# A minibinder for the acetolactate synthase small subunit

The target is the bacterial acetolactate synthase small subunit, and the binder is a minibinder of 77 residues.

Target sequence: MEKHVLSVLVKNSSGVLSRVSGLFSRRGYNIDSLTVGRTEDPLISRMTITLMGDENVLEQVKKQLNKLEDVIRVINFKADDSVYRELVLIKVKANAENRAAINETVNIFRSKIIDLSTDTLTIELTGDENKISALINLMEEYGIEELVRTGVTALQRGEKTIRNSIESY

Starting binder sequence: GSDSASSVGEVIEEALEEAEAQMREFARDNGLKDMSADDIESFNLRRNSDGTFTQNFFARSPDGKHAINITITKELR

Co-folded model of the target and the binder:
């Protein structure tokens, strides 16, 4: 059981999100995140899917996605050949005695305090899974009031683009 | 049961229906032409540590002058 990151180019056409969700409704895939946004081409969006499964599950998901008319390309990104990023917002309990310590940790992670109240601090971090997990674990000491994550977005490193990449999977 | 969905696809389908209802209300409240899922410009879904899914839909009116962000959290249990 492994984590996979799929990058999918889709046409910005009527009903594409509904068709993709319908595909996943028929199959019990273990999806952790799904993000969709416009690309540099206004007619095309990129979908980034993180899922847990073995090689058979990954191949099934890729085959099913490629059957959709609106799907242009599906690539499984490799960790050593890609950059992954996710935005997290963390609201932590804070008071006069611990606020300086929290701020020091926030600075070490090169994250940002984006809101301050009498009893809370809200922290913004963009990073990879390891960095986000580490910050979350440290903030649990102070008490996390709430946390929200956007899901992963990703690109391949170097000159590779999804349009010109040969799938190595 | 939709709130106990066994798949992420069912979670998305339910949230999309709710988001479309909110977009229609937003359009009416602002005197706009009706809005639908086709007006969604970006979307994200994330599994939370408690097993729920939080989804964000960003949509813009066809004239480009109005935007709405919708956040919906659904349980998967």
């Amino acid at each position: 059981m492994e984590k996979h990151v799929l990058s999918v180019l889709v046409k910005n056409s009527s009903g594409v999100l509904s068709r993709v969700s319908g595909l996943f409704s028929r199959r019990g895939y273990n999806i952790d995140s799904l993000t969709v946004g416009r690309t540099e081409d206004p007619l095309i969006s990129r979908m980034t899917i993180t899922l847990m499964g073995d090689e058979n599950v990954l191949e099934q998901v890729k085959k099913q996605l490629n059957k959709l008319e609106d799907v242009i390309r599906v690539i499984n990104f490799k960790a050593d050949d890609s950059v992954y990023r996710e935005l997290v917002l963390i609201k932590v309990k804070a008071n006069a005695e611990n606020r300086a310590a929290i701020n020091e940790t926030v600075n070490i992670f090169r994250s940002k305090i984006i809101d301050l109240s009498t009893d809370t601090l809200t922290i913004e971090l963009t990073g990879d899974e390891n960095k986000i997990s580490a910050l979350i674990n440290l903030m649990e000491e102070y008490g996390i009031e709430e946390l929200v994550r956007t899901g992963v977005t990703a690109l391949q490193r170097g000159e590779k683009t999804i349009r010109n990449s040969i799938e190595s999977y | 049961g939709s709130d106990s969905a066994s798949s992420v696809g069912e979670v998305i389908e339910e949230a999309l229906e709710e988001a479309e209802a909110q977009m229609r209300e937003f359009a009416r409240d602002n005197g706009l032409k009706d809005m639908s899922a086709d007006d969604i410009e970006s979307f994200n879904l994330r599994r939370n540590s408690d097993g729920t899914f939080t989804q964000n839909f960003f949509a813009r009116s066809p004239d480009g002058k109005h935007a709405i962000n919708i956040t919906i959290t659904k349980e998967l249990r």

Every structure and every binding outcome described here was computed; none was measured in an experiment.

## The binder's first strand, around Phe43

The first candidate carried S6N and F43L. Following these changes, predicted binding to the target was sharply reduced, so the starting design remained the parent. Phe43 sits on the binder's first strand, where it packed against the target's Leu17, Leu34 and Val36 and paired backbone to backbone with Val36. Ser6, in the loop before helix 1, had no steady contact to lose. The model could not place this candidate reliably, so its new contacts are unknown. Leucine is smaller than phenylalanine and may have filled the space between those three target residues less well, though the pair was not separated.

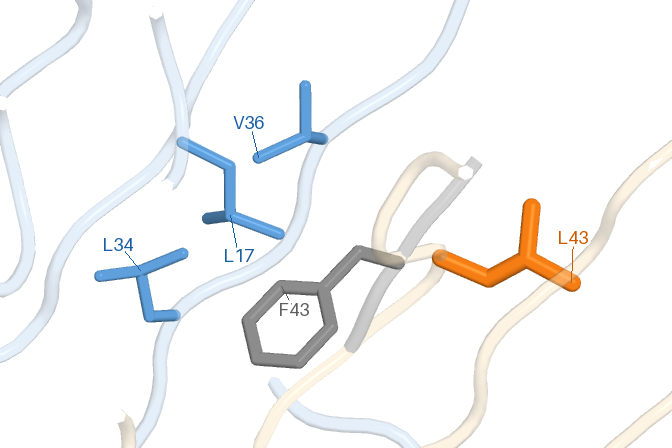
Close-up of F43L laid onto the parent's pose, with the old side chain in gray, the new one in orange and the target's Leu17, Leu34 and Val36 in blue. The close-ups each come from a single predicted structure, whose polar contacts are dashed; the text goes by what most predictions agree on, which may be fewer bonds.

The next candidate combined F43L with R47Q. It seems that this pair, when placed in the parent, is strongly unfavorable to predicted binding, and it was not carried forward. Arg47, on the same strand as Phe43, formed a salt bridge with the target's Asp32, and its side chain also hydrogen-bonded to Asn30 and to the backbone of Ile31. Glutamine is polar but uncharged, so it could not have kept the salt bridge, which probably contributed to the loss. No dependable placement emerged, and F43L was present too, so the share of each change is open.

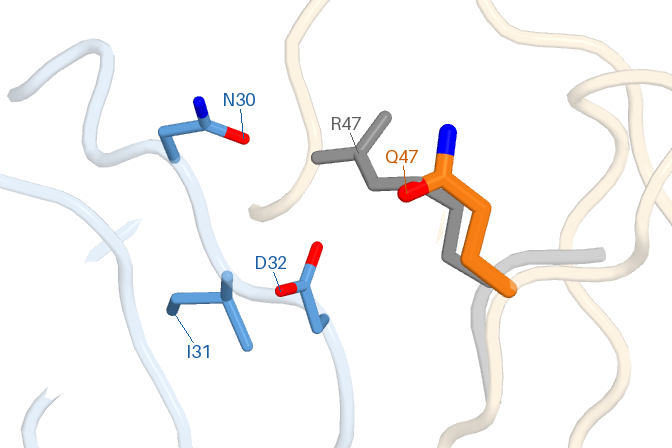
Close-up of R47Q laid onto the parent's pose, with the target's Asn30, Ile31 and Asp32.

F43I and F57Y were then tried together. After these changes, the binder likely binds more loosely, by a plain margin in the prediction, and the parent was kept. Ile43 still packed on the target's Leu17 and Val36 and kept the backbone pairing with Val36, but it lost Leu34. Residue 57, on the binder's second strand, gave up a faint contact with Leu17. Packing by the binder's Leu16, Asn44 and Arg46 on the target's Ser18, Thr35 and Ser33 also disappeared. The smaller isoleucine side chain may have covered less of the apolar surface.

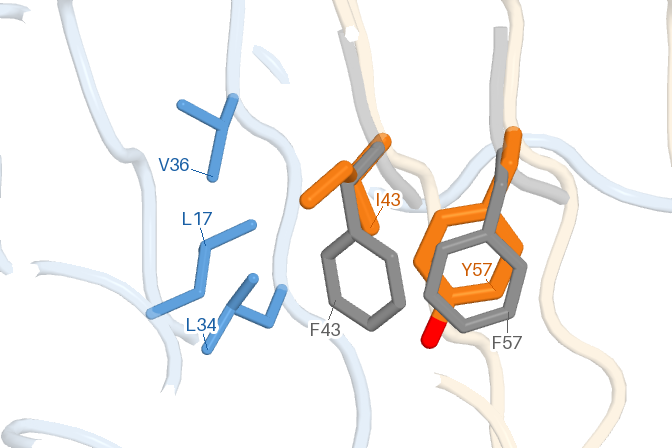
Close-up of F43I and F57Y, with the target's Leu17, Leu34 and Val36.

Another candidate paired F43L with L45F. Following these changes, binding was predicted to be greatly reduced, and neither was kept. Leu45 lies two residues along from Phe43; it packed on the target's Ser33 and paired through its backbone with Leu34. This candidate had no trustworthy modelled placement, so what Phe45 would touch cannot be read from it. One residue shrank while its near neighbor grew, which may have upset the fit of the strand, but the result cannot be assigned to either change.

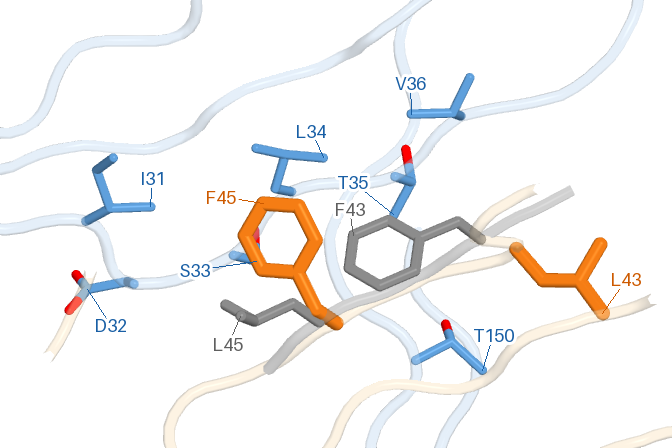
Close-up of L45F and F43L laid onto the parent's pose, with the target's Ile31, Asp32, Ser33, Leu34, Thr35, Val36 and Thr150.

## Between the strand and helix 1

S7A and N44L came next. It seems that these changes, when placed in the parent, are strongly unfavorable to predicted binding, so the parent was unchanged. Ser7, in the loop leading into helix 1, packed on the target's Ser25, and alanine had no steady contact there. On the strand, Leu44 packed on the target's Thr35 and Thr150 just as Asn44 had. The binder's Leu16 also lost its packing on Ser18. Swapping two polar side chains for apolar ones beside serines and threonines may have been costly, but the contacts do not account for so large a drop.

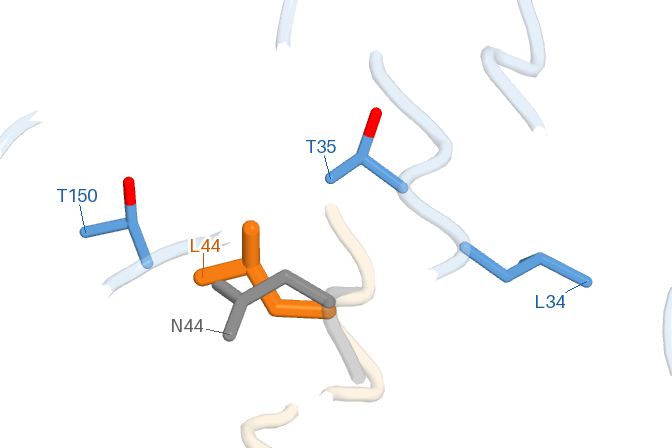
Close-up of N44L, with the target's Leu34, Thr35 and Thr150.

The candidate with I12V and L45F touched both the helix and the strand. After these changes, the binder likely binds much more loosely, according to the model, and the parent stood. Val12, on helix 1, still packed on the target's Ser21, as Ile12 had. Phe45 kept its backbone pairing with Leu34 and its packing on Ser33, and added packing on Ile31 and Leu34. The one contact lost was between the binder's Ser7 and the target's Ser25. The contacts therefore do not explain the result; more packing at one residue did not mean stronger predicted binding.

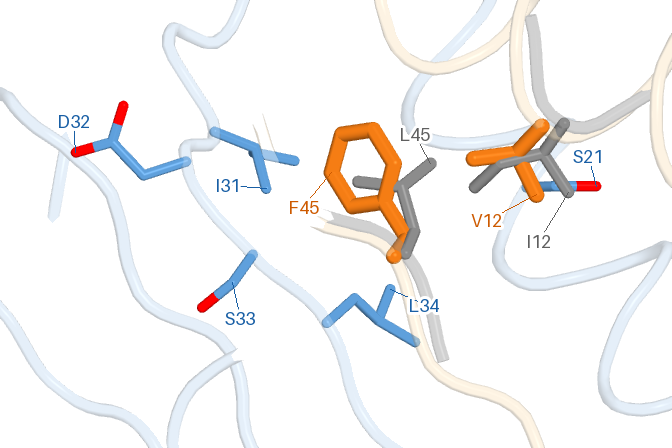
Close-up of L45F and I12V, with the target's Ser21, Ile31, Asp32, Ser33 and Leu34.

L16Q and F57R were tested as a pair. Following these changes, predicted binding to the target was plainly reduced, and both were dropped. Leu16, on helix 1, had packed on the target's Ser18; Gln16 made only a slight contact with Leu17. Arg57 brushed Leu17 about as lightly as Phe57 had. Ser7 of the binder also lost its packing on Ser25. Polar glutamine is a poorer partner than leucine for an apolar residue such as Leu17, which may be part of the reason.

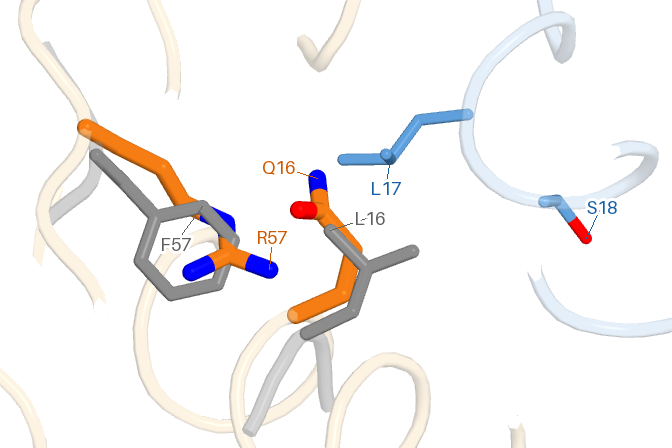
Close-up of L16Q and F57R, with the target's Leu17 and Ser18.

## Helix 1 and the loop at Asp38

One candidate changed two helix residues, with E13L and L16Y. It seems that the pair, when placed in the parent, is strongly unfavorable to predicted binding, and the parent was retained. Glu13 packed on the target's Ser21 and hydrogen-bonded to Ser25, while Leu16 packed on Ser18. A leucine side chain cannot hydrogen-bond, so E13L probably left Ser25 without its polar partner; tyrosine at 16 is also much bulkier than leucine. The modelled placement was too uncertain to show which mattered more.

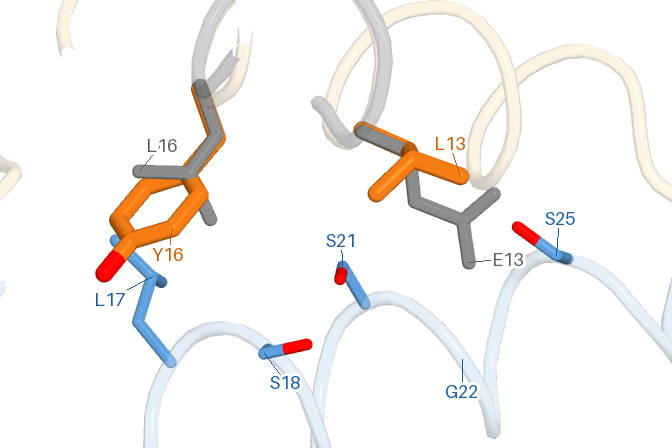
Close-up of E13L and L16Y laid onto the parent's pose, with the target's Leu17, Ser18, Ser21, Gly22 and Ser25.

E10R and I12H were introduced together on the same helix. After these changes, the binder likely binds far more loosely, by the model's estimate, and the parent was not replaced. Glu10 had packed on the target's Ser25 and Ile12 on Ser21. The new side chains could not be placed with any assurance. E10R reversed a charge and I12H put a polar ring where an apolar side chain had been; either may have disturbed the helix's fit.

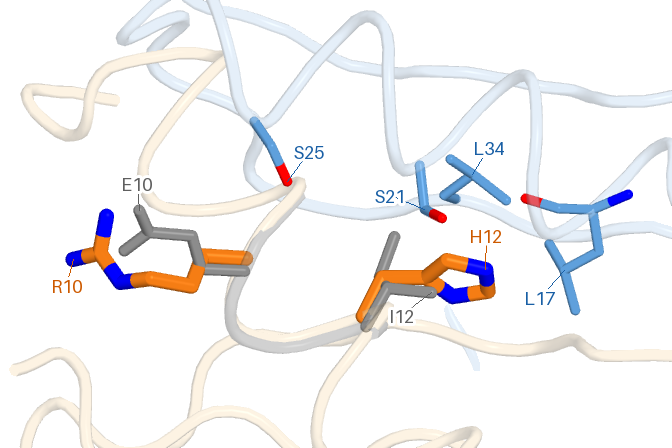
Close-up of I12H and E10R laid onto the parent's pose, with the target's Leu17, Ser21, Ser25 and Leu34.

A further candidate held E13T and T54Q. Following these changes, predicted binding was essentially unaltered, and the parent stayed in place. Thr13 gave up Glu13's hydrogen bond to the target's Ser25 but formed one to Ser21. On the second strand, Thr54 had only grazed the target's Val148, whereas Gln54 packed on it. Threonine is shorter than glutamate but still polar, which may be why it could stand in at this serine-rich surface.

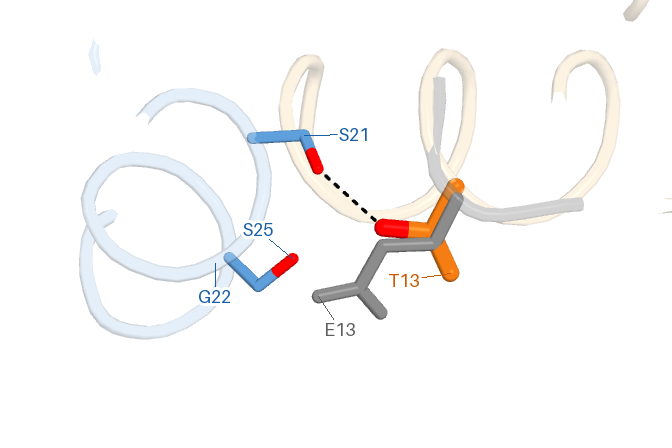
Close-up of E13T, with the target's Ser21, Gly22 and Ser25.

G9S and D38Q followed. It seems that these changes, when placed in the parent, are strongly unfavorable to predicted binding, so they went no further. Gly9, near the start of helix 1, lay lightly against the target's Ser21, Phe24 and Ser25. Asp38, in the loop before the first strand, hydrogen-bonded to Ser14 and to the backbone of Gly15. Serine may have been too large for the close fit at 9, and glutamine lacks aspartate's charge and is longer. With no reliable placement, the two effects stay entangled.

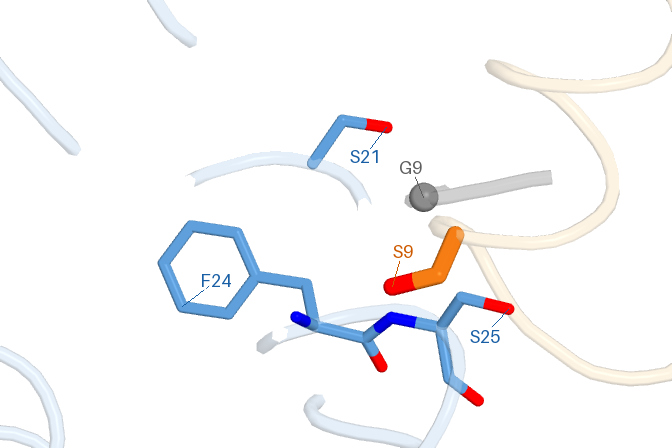
Close-up of G9S, with the target's Ser21, Phe24 and Ser25.

## The loops on either side of helix 1

S7T and A37M altered one residue in each loop. After these changes, the binder likely binds tighter, a plain gain in the prediction, and the design carrying both became the new parent. Thr7 kept the packing on the target's Ser25, added packing on Arg27, and hydrogen-bonded through its side chain to the backbone of Ser25. Met37 packed on Ser18, where Ala37 had no steady contact, while the binder's Leu16 lost its own packing there. Both new side chains are larger and may have covered more of the target, but their contributions were not separated.

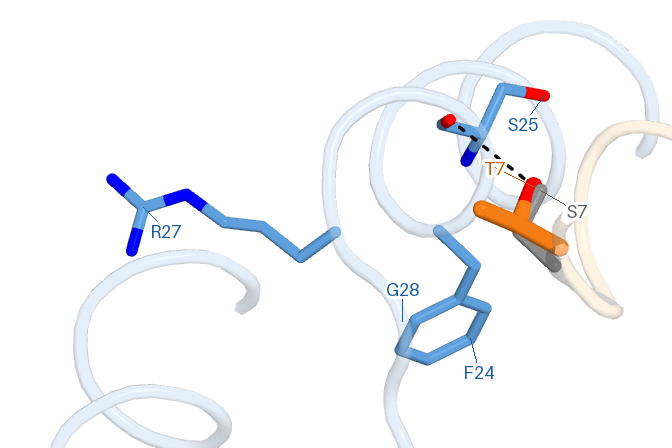
Close-up of S7T, with the target's Phe24, Ser25, Arg27 and Gly28.

## The middle of the strand

On that new parent, S42T and L45D were tried. Following these changes, binding was predicted to be severely reduced, and the parent with S7T and A37M was kept. Ser42 made only light contact with the target's Val36 and Gly37. Leu45 packed on Ser33 and paired through its backbone with Leu34. No believable placement was obtained. Aspartate put a negative charge where an apolar side chain had been, close to the target's own Asp32, and repulsion may have contributed.

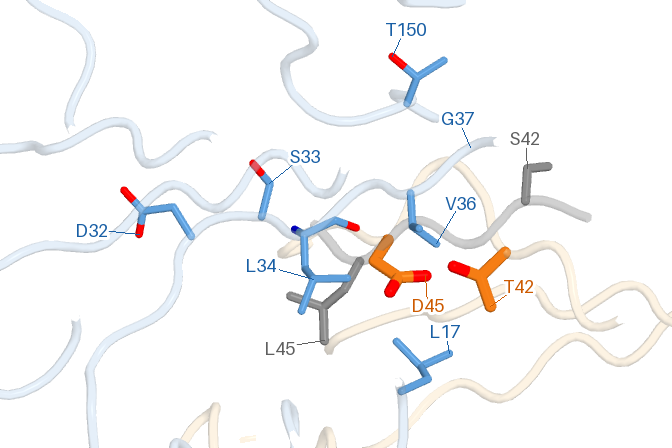
Close-up of L45D and S42T, with the target's Leu17, Asp32, Ser33, Leu34, Val36, Gly37 and Thr150.

F43M and R47K were placed in the same parent. It seems that the pair is inconsequential for predicted binding, and it was not adopted. Met43 kept packing on the target's Leu34 and Val36 and the backbone pairing with Val36; it lost Leu17, which the binder's Ile40 then packed against. Lys47 kept its backbone pairing with Asp32 and its packing there, but lost the salt bridge and the side-chain hydrogen bonds to Asn30 and the backbone of Ile31. Methionine is long and apolar, and lysine keeps the positive charge, which may be why this pair was tolerated.

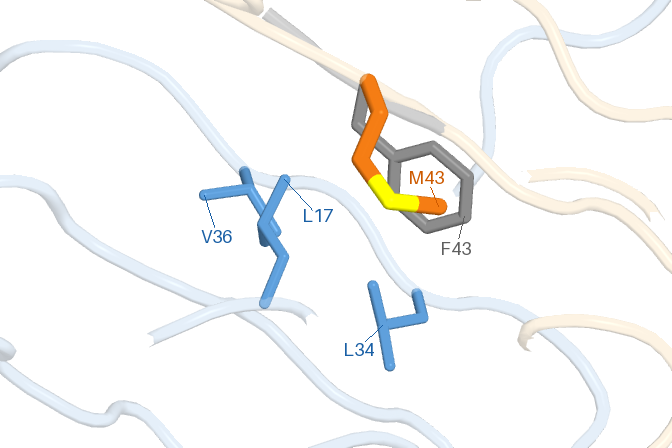
Close-up of F43M, with the target's Leu17, Leu34 and Val36.

## The far end of the strand

N48Q and S49R changed neighboring residues where the first strand runs out into a loop. After these changes, the binder likely binds tighter, again by a plain predicted margin, and both were added to the parent. Asn48 and Ser49 had no steady contacts. Gln48 packed on the target's Val148 and Arg149 and hydrogen-bonded through its side chain to the backbone of Arg149. Arg49 formed a salt bridge with Glu140 and packed on Leu147. Arg46 of the binder also gained packing on Thr150 and Gly151. Longer side chains, one of them with a charge opposite to Glu140's, probably reached surface that the old ones left bare, though the two were tested only together.

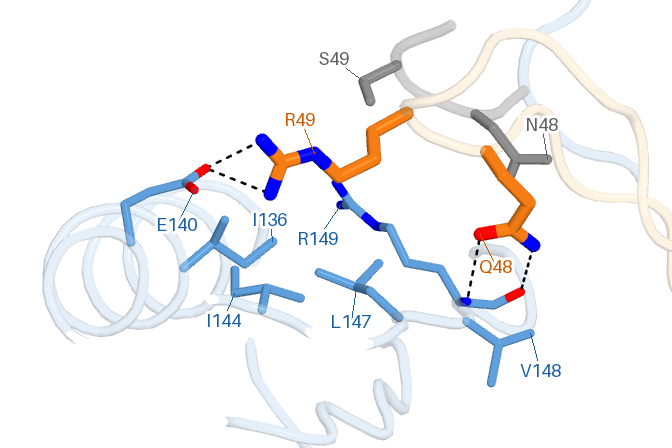
Close-up of N48Q and S49R, with the target's Ile136, Glu140, Ile144, Leu147, Val148 and Arg149.

The best design overall carried S7T, A37M, N48Q and S49R, and was predicted to bind plainly better than the starting design.

Final binder sequence: GSDSASTVGEVIEEALEEAEAQMREFARDNGLKDMSMDDIESFNLRRQRDGTFTQNFFARSPDGKHAINITITKELR

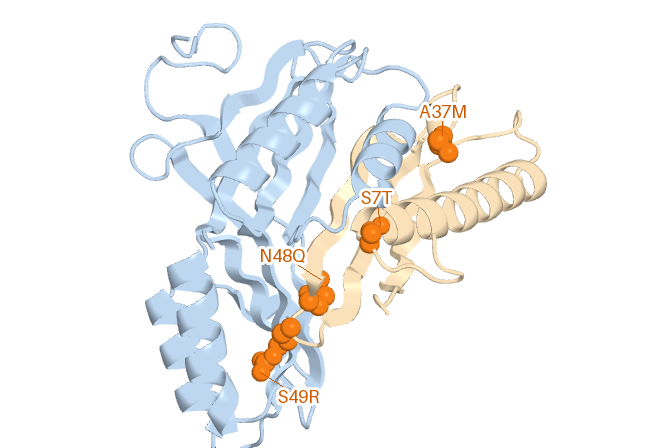
The whole final complex, with the target in pale blue, the binder in pale orange and the side chains that differ from the start shown as orange spheres.

## What this target wants from a binder

The predictions favor a binder whose first strand pairs with the target's strand from Asp32 to Val36, while helix 1 lies against the serines from Ser18 to Ser25. Position 43 wants a large apolar side chain facing Leu17, Leu34 and Val36. Phenylalanine served well and methionine was tolerated alongside R47K, while every candidate with leucine or isoleucine fared worse, always with a second change present. Position 45 is best left as leucine: phenylalanine and aspartate both came with large predicted losses, even where phenylalanine gained contacts. Position 47 wants a positive charge near Asp32. Lysine was tolerated, and glutamine appeared only in a poor pair.

On helix 1, position 13 favors a polar side chain that can hydrogen-bond to Ser21 or Ser25; glutamate and threonine both managed this. Leucine is the safest choice at 16 and isoleucine at 12, while glycine at 9, glutamate at 10 and aspartate at 38 are best kept, though each rests on paired changes. At position 7, threonine is favored for its added hydrogen bond and packing. Methionine at 37 came with it, but its contact with Ser18 was not among those of the final design, so its value is less certain.

The end of the strand rewards reach: glutamine at 48 for Val148 and Arg149, and arginine at 49 for Glu140 and Leu147. The main things to avoid are shrinking residue 43, placing a negative charge at 45, and removing the polar or charged groups that meet Asp32 and the helix serines. Contact counting alone is a poor guide, since some candidates kept or gained contacts and were still predicted to bind far less well.